The target is aspartyl-tRNA synthetase from Enterobacteriaceae, possibly one domain of the full protein: MTFAEAERRYGSDKPDLRNPMELVDVADLLKSVEFAVFAGPANDPKGRVAALRVPGGAQLSRKQIDDYGNFVKIYGAKGLAYIKVNDRAKGLDGINSPVAKFLTADIVDAILERTGAQNGDMIFFGADNKKVVADALGARCV
The binder is a nanobody, numbered sequentially from its first residue, and this is the first parent sequence: QVQLVESGGGLVQAGGSLRLSCAASGSISDIDFLGWYRQAPGKQRELVAAILMGGMLDYADSVKGRFTLSRDNAKNTVYLQMNSLKPEDTAVYYCNVWVGRDYWGQGTQVTVSS

The predicted pose of the binder on its target:
Amino acid sequence: MTFAEAERRYGSDKPDLRNPMELVDVADLLKSVEFAVFAGPANDPKGRVAALRVPGGAQLSRKQIDDYGNFVKIYGAKGLAYIKVNDRAKGLDGINSPVAKFLTADIVDAILERTGAQNGDMIFFGADNKKVVADALGARCV
Amino acid sequence: QVQLVESGGGLVQAGGSLRLSCAASGSISDIDFLGWYRQAPGKQRELVAAILMGGMLDYADSVKGRFTLSRDNAKNTVYLQMNSLKPEDTAVYYCNVWVGRDYWGQGTQVTVSS
Repeated sequence: MTFAEAERRYGSDKPDLRNPMELVDVADLLKSVEFAVFAGPANDPKGRVAALRVPGGAQLSRKQIDDYGNFVKIYGAKGLAYIKVNDRAKGLDGINSPVAKFLTADIVDAILERTGAQNGDMIFFGADNKKVVADALGARCV
Repeated sequence: QVQLVESGGGLVQAGGSLRLSCAASGSISDIDFLGWYRQAPGKQRELVAAILMGGMLDYADSVKGRFTLSRDNAKNTVYLQMNSLKPEDTAVYYCNVWVGRDYWGQGTQVTVSS
């Protein structure tokens, strides 16, 4: 794949152009969790932990999940985890996630509220060790 | 269902090394979370090392530089190489994988004598 092909593919995807930063900052919620992928950047003054809500994302295929992970990594985010939202009204008991065991009910409730996630949605998390990646190295290409 | 069997624990002097193994009953190549936990007497279980989706490694600060997590997909086995062991590393070590839910091994005792 050439640089021109990568720019055309990603630049023609309207979600990338309009709001690649539908990411919601959640570092303040994750400072005390026993999971260094979150807690490290959350406690670093120059770190960031962000959540990306994908409406209807609980239906995503494995390949689509990997593609979203690669998209977040393009912005230099460290770590990738996700939450599938099965029943928002149940909070922690209503989600399915490889990292739910590190989260409390209060943290999950706050994440769901802040992201506006609904039943059938997925939330991806990106964690970076510096805020510099938030603007895609200043390129703004996606 | 996934079954996990840990081995390689034992008694070792401070400064020594051990290698823990975790044999899985099925493929581990597409697992989104794969890790080692430990629980010392009177303490809560804590994450020691993990492999996340995409191959990213996470280590607890207390073990960075001393412990190395790896896997052998052909043998469906996860390893934890523990070097420069300290009495504080004494715990039962548990293997964990997440496949739609968490699966746990029965644990293997590691005892580091001072």
No laboratory measurement stands behind what follows: the structures are computed, and each substitution is judged by the score a structure prediction model gives the interface.

Begin with D58S, in CDR2. In the parent sequence, the binder's D58 packs against A36 and V37 of the target, and its side chain hydrogen-bonds to the backbone of V37. Serine is also polar, but it is shorter and carries no charge. The variant ranks worse than the parent sequence, so D58 stays. In the model, S58 has only marginal contact with the target's A36 and V37, and the hydrogen bond is gone. The likely reason is size: in this setting, the smaller side chain does not replace what aspartate was doing.

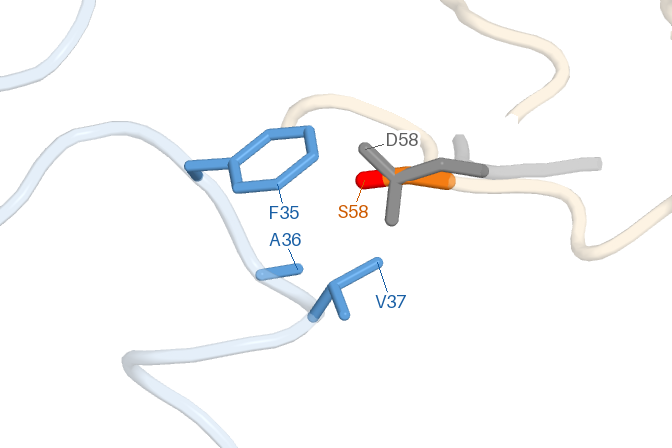
D58S, with the old side chain in gray, the new one in orange and the target's F35, A36 and V37 in blue. The close-ups each come from a single predicted structure, whose polar contacts are dashed; a bond that most other predictions lack is treated as absent in the text.

The next variant carries two substitutions in CDR1, D32Q and F33M. The parent's D32 forms a salt bridge with the target's R62, hydrogen-bonds to Y82, and packs on Y82 and P98. Its neighbor F33 packs on the target's F35, K101 and F102. By the score, the double variant is far inferior, and neither substitution is kept. Q32 now hydrogen-bonds to the target's N96 and packs on S97 and P98, while M33 keeps K101 and F102 but loses F35. Elsewhere, the binder's L47 also loses F35 and its M56 loses K78, though Y37 gains a hydrogen bond to K101. Glutamine is polar but uncharged, so it cannot restore the salt bridge to R62, and that may be part of the cost. Because the two changes came together, the drop cannot be assigned to either one.

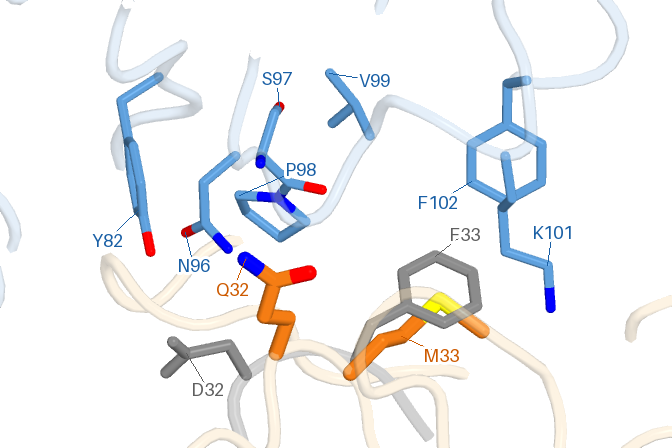
D32Q and F33M, shown with the target's Y82, N96, S97, P98, V99, K101 and F102.

M56A returns to CDR2. The binder's M56 packs on K78 and G79 of the target, and alanine removes most of that side chain. This variant ranks better, and M56A enters the parent sequence. A56 packs on the target's V37 and K78, and its backbone forms a hydrogen bond with the backbone of K78. There is a price nearby, since D58 loses its packing and its hydrogen bond to V37. A plausible reading is that a small, nonpolar residue suits this spot, with the new backbone bond helping to offset what is lost.

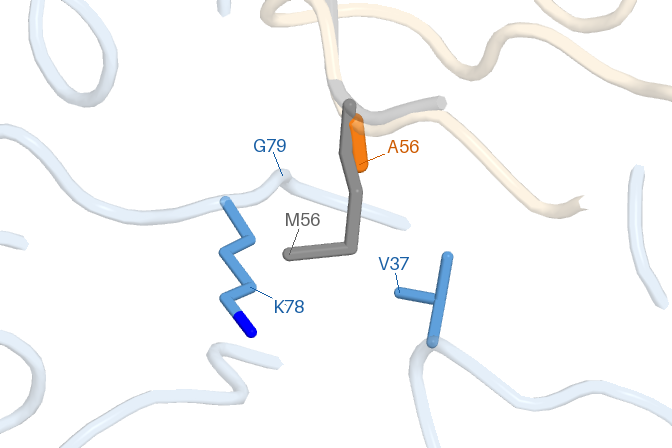
M56A, with the old binder laid onto the new pose, beside the target's V37, K78 and G79.

W98Y tests the large aromatic residue in CDR3. The parent's W98 packs on the target's Y82, N96, S97 and P98, and its side chain hydrogen-bonds to the backbone of S97. Tyrosine is smaller but still aromatic, and it too can hydrogen-bond. The score barely separates the variant from the parent sequence, which therefore stays unchanged. Y98 keeps the hydrogen bond to S97 and the packing on S97 and P98, but gives up Y82 and N96. The shared aromatic and hydrogen-bonding character may explain why so little changes.

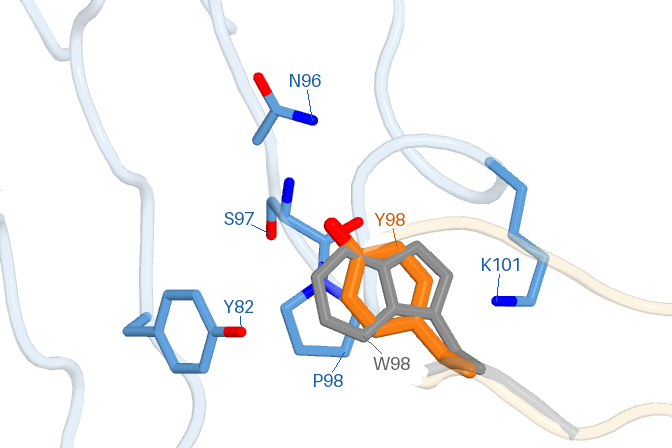
W98Y, shown with the target's Y82, N96, S97, P98 and K101.

Two residues further along CDR3, G100T adds a side chain where there was none. G100 contributes through its backbone, which hydrogen-bonds to the target's N96. The variant and the parent sequence come out about level, and glycine is retained. T100 makes the same backbone hydrogen bond and no new contact. Since the interaction belongs to the backbone, a modest side chain probably neither helps nor harms it.

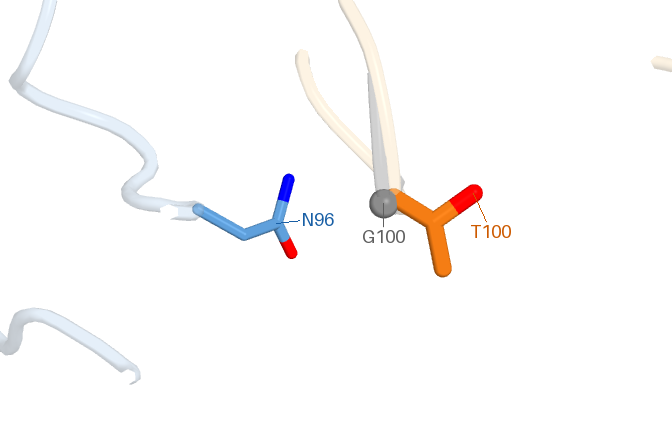
G100T, shown with the target's N96.

G54L is the reverse kind of question in CDR2: what happens when a bare position receives a sizable nonpolar side chain? The parent's G54 makes only slight contact with K73 and K78 of the target. The variant is superior by the score, and G54L is carried forward with M56A. L54 packs on the target's G69, G79 and L80. The natural inference is that leucine adds nonpolar contact that glycine, having no side chain, cannot supply.

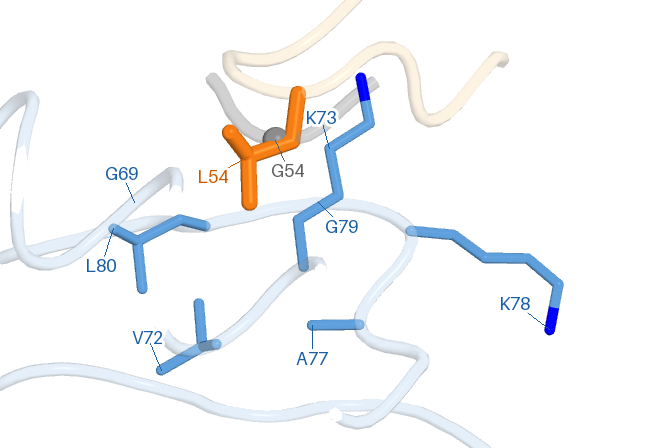
G54L, shown with the target's G69, V72, K73, A77, K78, G79 and L80.

F33L revisits CDR1, this time as a single substitution. F33 still packs on the target's F35, K101 and F102. Leucine is smaller and not aromatic, but remains nonpolar. No real difference in rank appears, so F33 stays in the parent sequence. L33 holds on to F35 and F102 and exchanges K101 for P98, while the binder's Y37 gains packing on F102. One nonpolar side chain seems able to stand in for the other here, with contacts redistributed rather than lost.

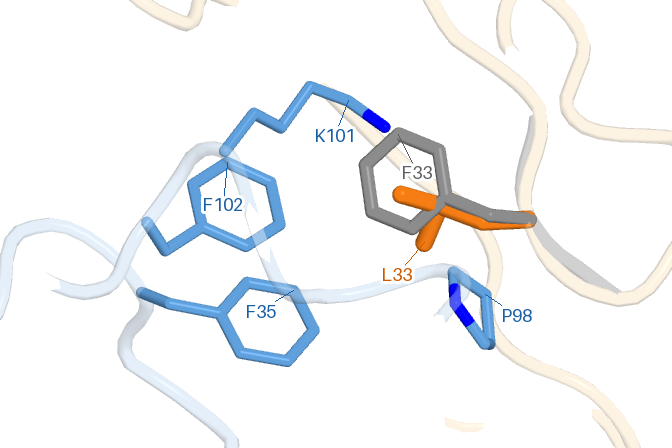
F33L, shown with the target's F35, P98, K101 and F102.

Another double variant combines A50P in CDR2 with G100Y in CDR3. A50 has no steady contact with the target, and G100 still offers its backbone hydrogen bond to N96. The pair ranks far worse, and both substitutions are dropped. P50 remains without steady contact, and Y100 keeps the bond to N96, so the direct contacts at the two positions do not explain the fall. The visible losses lie elsewhere: the binder's Y37 no longer packs on K101, L54 loses L80, and D58 loses F35. Proline restricts the backbone and tyrosine is bulky, so either could disturb the fit, but this variant cannot say which does.

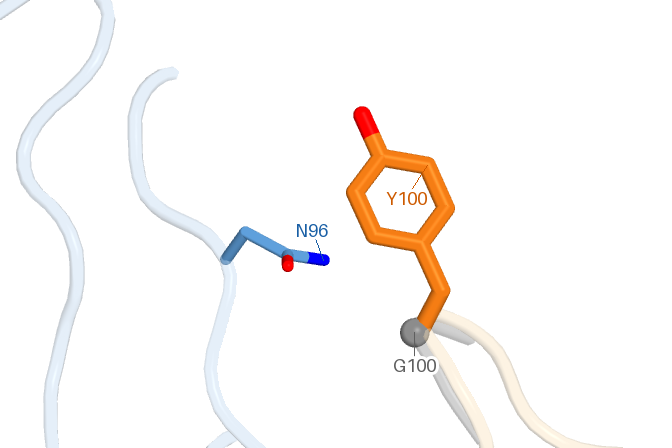
G100Y, from the variant that also carries A50P, shown with the target's N96.

Now F33L and D58S are placed together in the current parent sequence. F33 has the contacts already described. D58, in the pose that followed the earlier CDR2 changes, packs on the target's F35 and A36, and its side chain hydrogen-bonds to the backbone of A36. The double variant ranks better, and both substitutions are carried forward. L33 packs on F35, P98 and F102. S58 keeps every contact D58 had, including the hydrogen bond to A36. Also, Y37 gains F102 and L54 gains K73. Compare this with D58S in the first parent sequence, where the hydrogen bond disappeared: serine may be acceptable when its surroundings let it keep that bond. F33L alone made no clear difference, but D58S was not tried alone in this background, so the gain belongs to the pair.

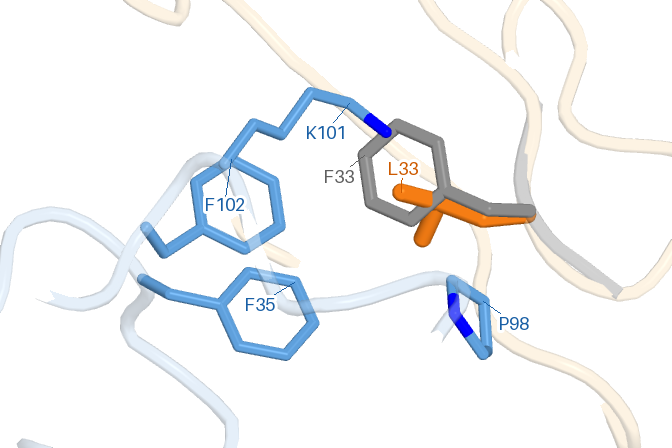
F33L, from the variant that also carries D58S, shown with the target's F35, P98, K101 and F102.

L54G restores glycine at position 54. In the parent sequence, L54 packs on the target's G69, K73, G79 and L80. The variant is inferior by the score, and leucine stays. G54 has only faint contact with K73, K78 and G79. The neighboring G55 gains a backbone-to-backbone hydrogen bond with K78, but the binder's L52 loses F35 and M53 loses I65. This agrees with the earlier result in the opposite direction: nonpolar contact at position 54 appears to be worth having.

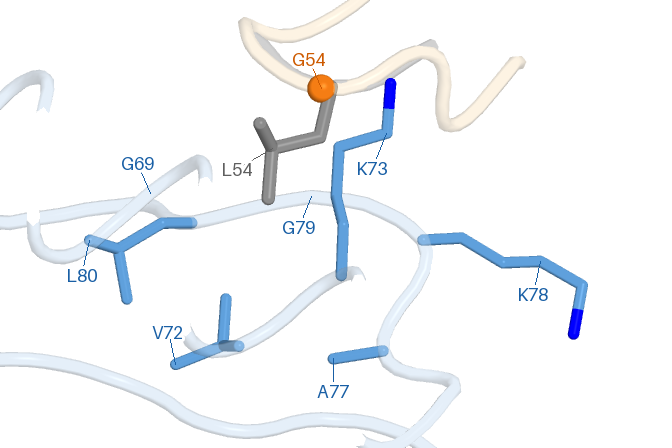
L54G, shown with the target's G69, V72, K73, A77, K78, G79 and L80.

D102L replaces an acid in CDR3 with a nonpolar residue of similar size. The parent's D102 packs on the target's K101 and forms a salt bridge with it. The variant ranks far worse, and D102 is kept. The model no longer settles on a reliable placement for the binder, so no new contacts can be read. Leucine has no charge with which to answer a lysine, and the loss of that pairing is the likeliest cause.

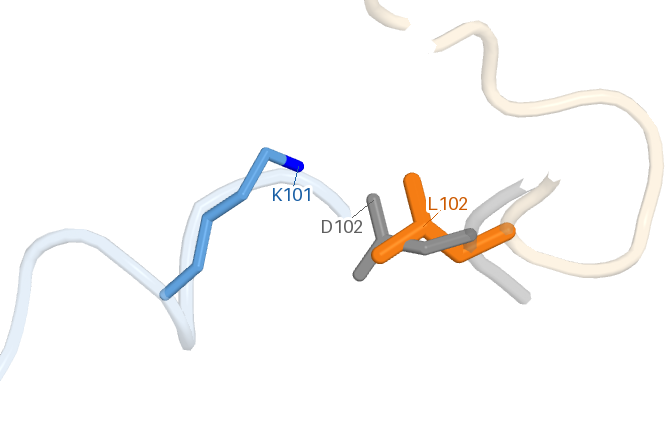
D102L, laid onto the earlier design's pose, with the target's K101.

Y59L examines a CDR2 residue at the margin of the interface. Y59 only grazes the target's A36. The variant scores about the same as the parent sequence, which keeps its tyrosine. L59 grazes A36 in the same way. Elsewhere, the binder's L47 gains packing on E34 and a hydrogen bond to it from its own backbone, and W104 gains packing on K101, yet these additions bring no clear benefit. A residue with so little contact probably has little to lose.

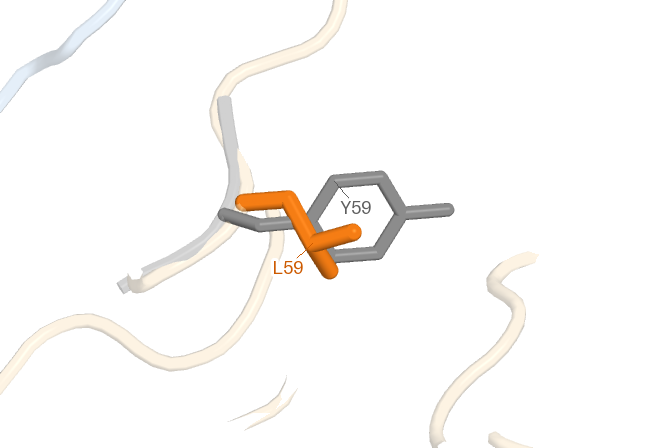
Y59L, with no target residue close enough to be drawn.

L54E puts a charged side chain where L54 packs on the target's G69, K73, G79 and L80. Two target lysines, K73 and K78, lie in this neighborhood, so a salt bridge is a reasonable guess. The variant ranks worse, and leucine is retained. E54 makes no steady contact at all. The binder's L52 loses F35 and G79, and M53 loses I65, although the backbone of M53 gains a hydrogen bond to K73. In addition, the binder's D32 now lies near the target's D66, which has the same charge. Like glycine, glutamate fails to replace leucine's nonpolar packing, and that is the simplest account of both results.

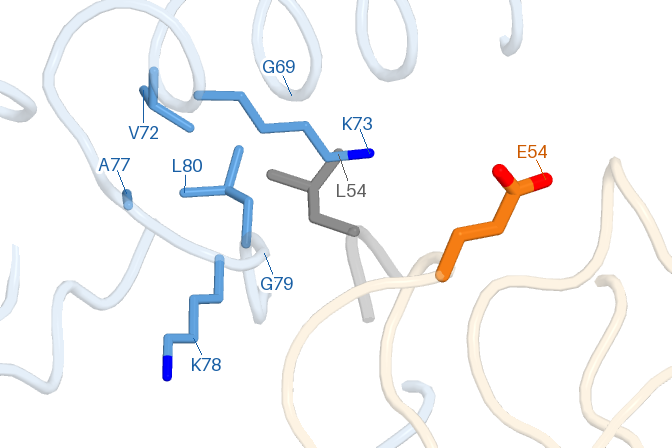
L54E, shown with the target's G69, V72, K73, A77, K78, G79 and L80.

D32V isolates the acid in CDR1. The parent's D32 keeps its salt bridge with the target's R62, its hydrogen bond to Y82, and its packing on Y82 and P98. The variant is far inferior by the score, and D32 remains. Again the model gives no dependable placement, so there are no new contacts to compare. Valine can neither pair with arginine's charge nor form a side-chain hydrogen bond, which probably accounts for the drop.

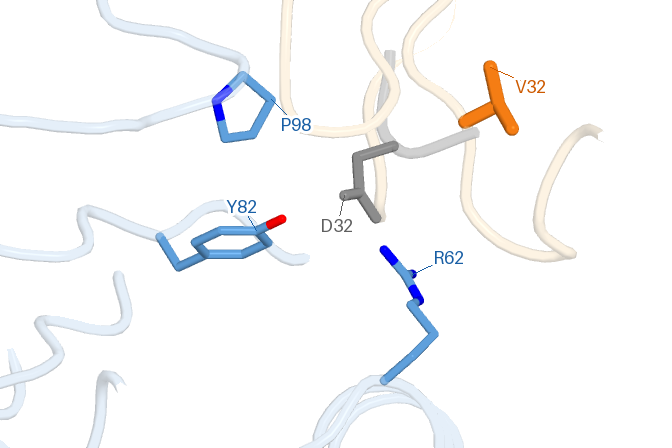
D32V, laid onto the earlier design's pose, with the target's R62, Y82 and P98.

A56R puts a long, positively charged side chain in place of A56, which packs on the target's V37 and shares a backbone-to-backbone hydrogen bond with K78. The variant ranks far worse, and alanine stays. Yet R56 keeps that bond, packs on V37 and K78, and gains a salt bridge with the target's D128. The losses are small: L54 no longer packs on K73, nor S58 on A36. The contacts do not explain so large a drop. Arginine's bulk may be poorly suited to this spot, but the lesson is that an added salt bridge need not improve the prediction.

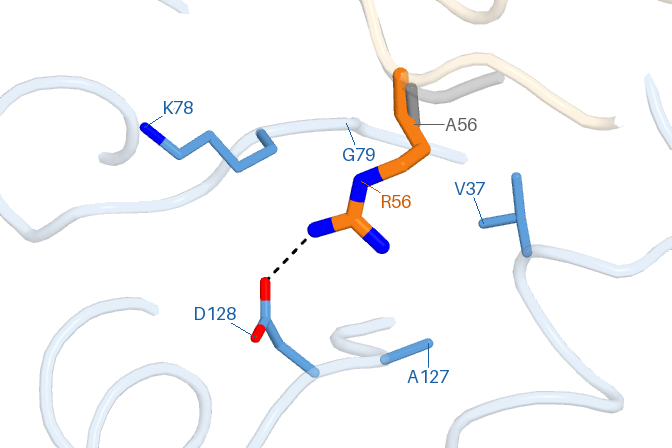
A56R, shown with the target's V37, K78, G79, A127 and D128.

The best design overall is the parent sequence that came out of the F33L and D58S pair; it also carries M56A and G54L, and it ranks far better than the first parent sequence: QVQLVESGGGLVQAGGSLRLSCAASGSISDIDLLGWYRQAPGKQRELVAAILMLGALSYADSVKGRFTLSRDNAKNTVYLQMNSLKPEDTAVYYCNVWVGRDYWGQGTQVTVSS

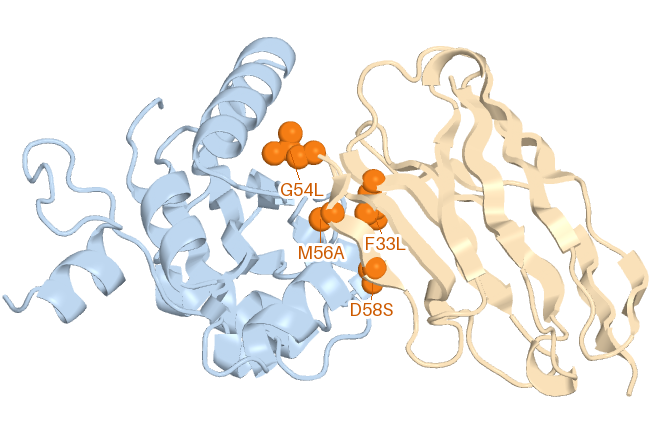
The whole final complex, with the target in pale blue, the binder in pale orange, and the side chains that differ from the start as orange spheres.

What, then, do the predictions favor against this target? First, acids at two binder positions: D32, facing the target's R62 and Y82, and D102, facing K101. Replacing either with a nonpolar residue is predicted to be very costly, and the variant with glutamine at 32 also fell far, though F33M came with it. Second, a nonpolar side chain at 54, where leucine packs on G69, K73, G79 and L80, and both glycine and glutamate rank worse. Third, a small residue at 56, near V37 and K78: alanine outranks methionine and far outranks arginine.

Other positions are more forgiving. At 33, phenylalanine and leucine serve about equally against F35 and F102, while methionine was seen only alongside D32Q. At 98, an aromatic residue that can hydrogen-bond to the backbone of S97 is favored, and tryptophan and tyrosine score alike. At 100, the backbone bond to N96 is the constant feature; threonine is tolerated, and tyrosine remains doubtful because it came with A50P. At 58, serine depends on context: it ranked worse in the first parent sequence, but belongs to the better pair later. Position 59 matters little in the one exchange tried. The things to avoid are giving up the charges that meet R62 and K101, placing polar or missing side chains where L54 packs, and counting a new contact as a gain before seeing how the whole interface responds.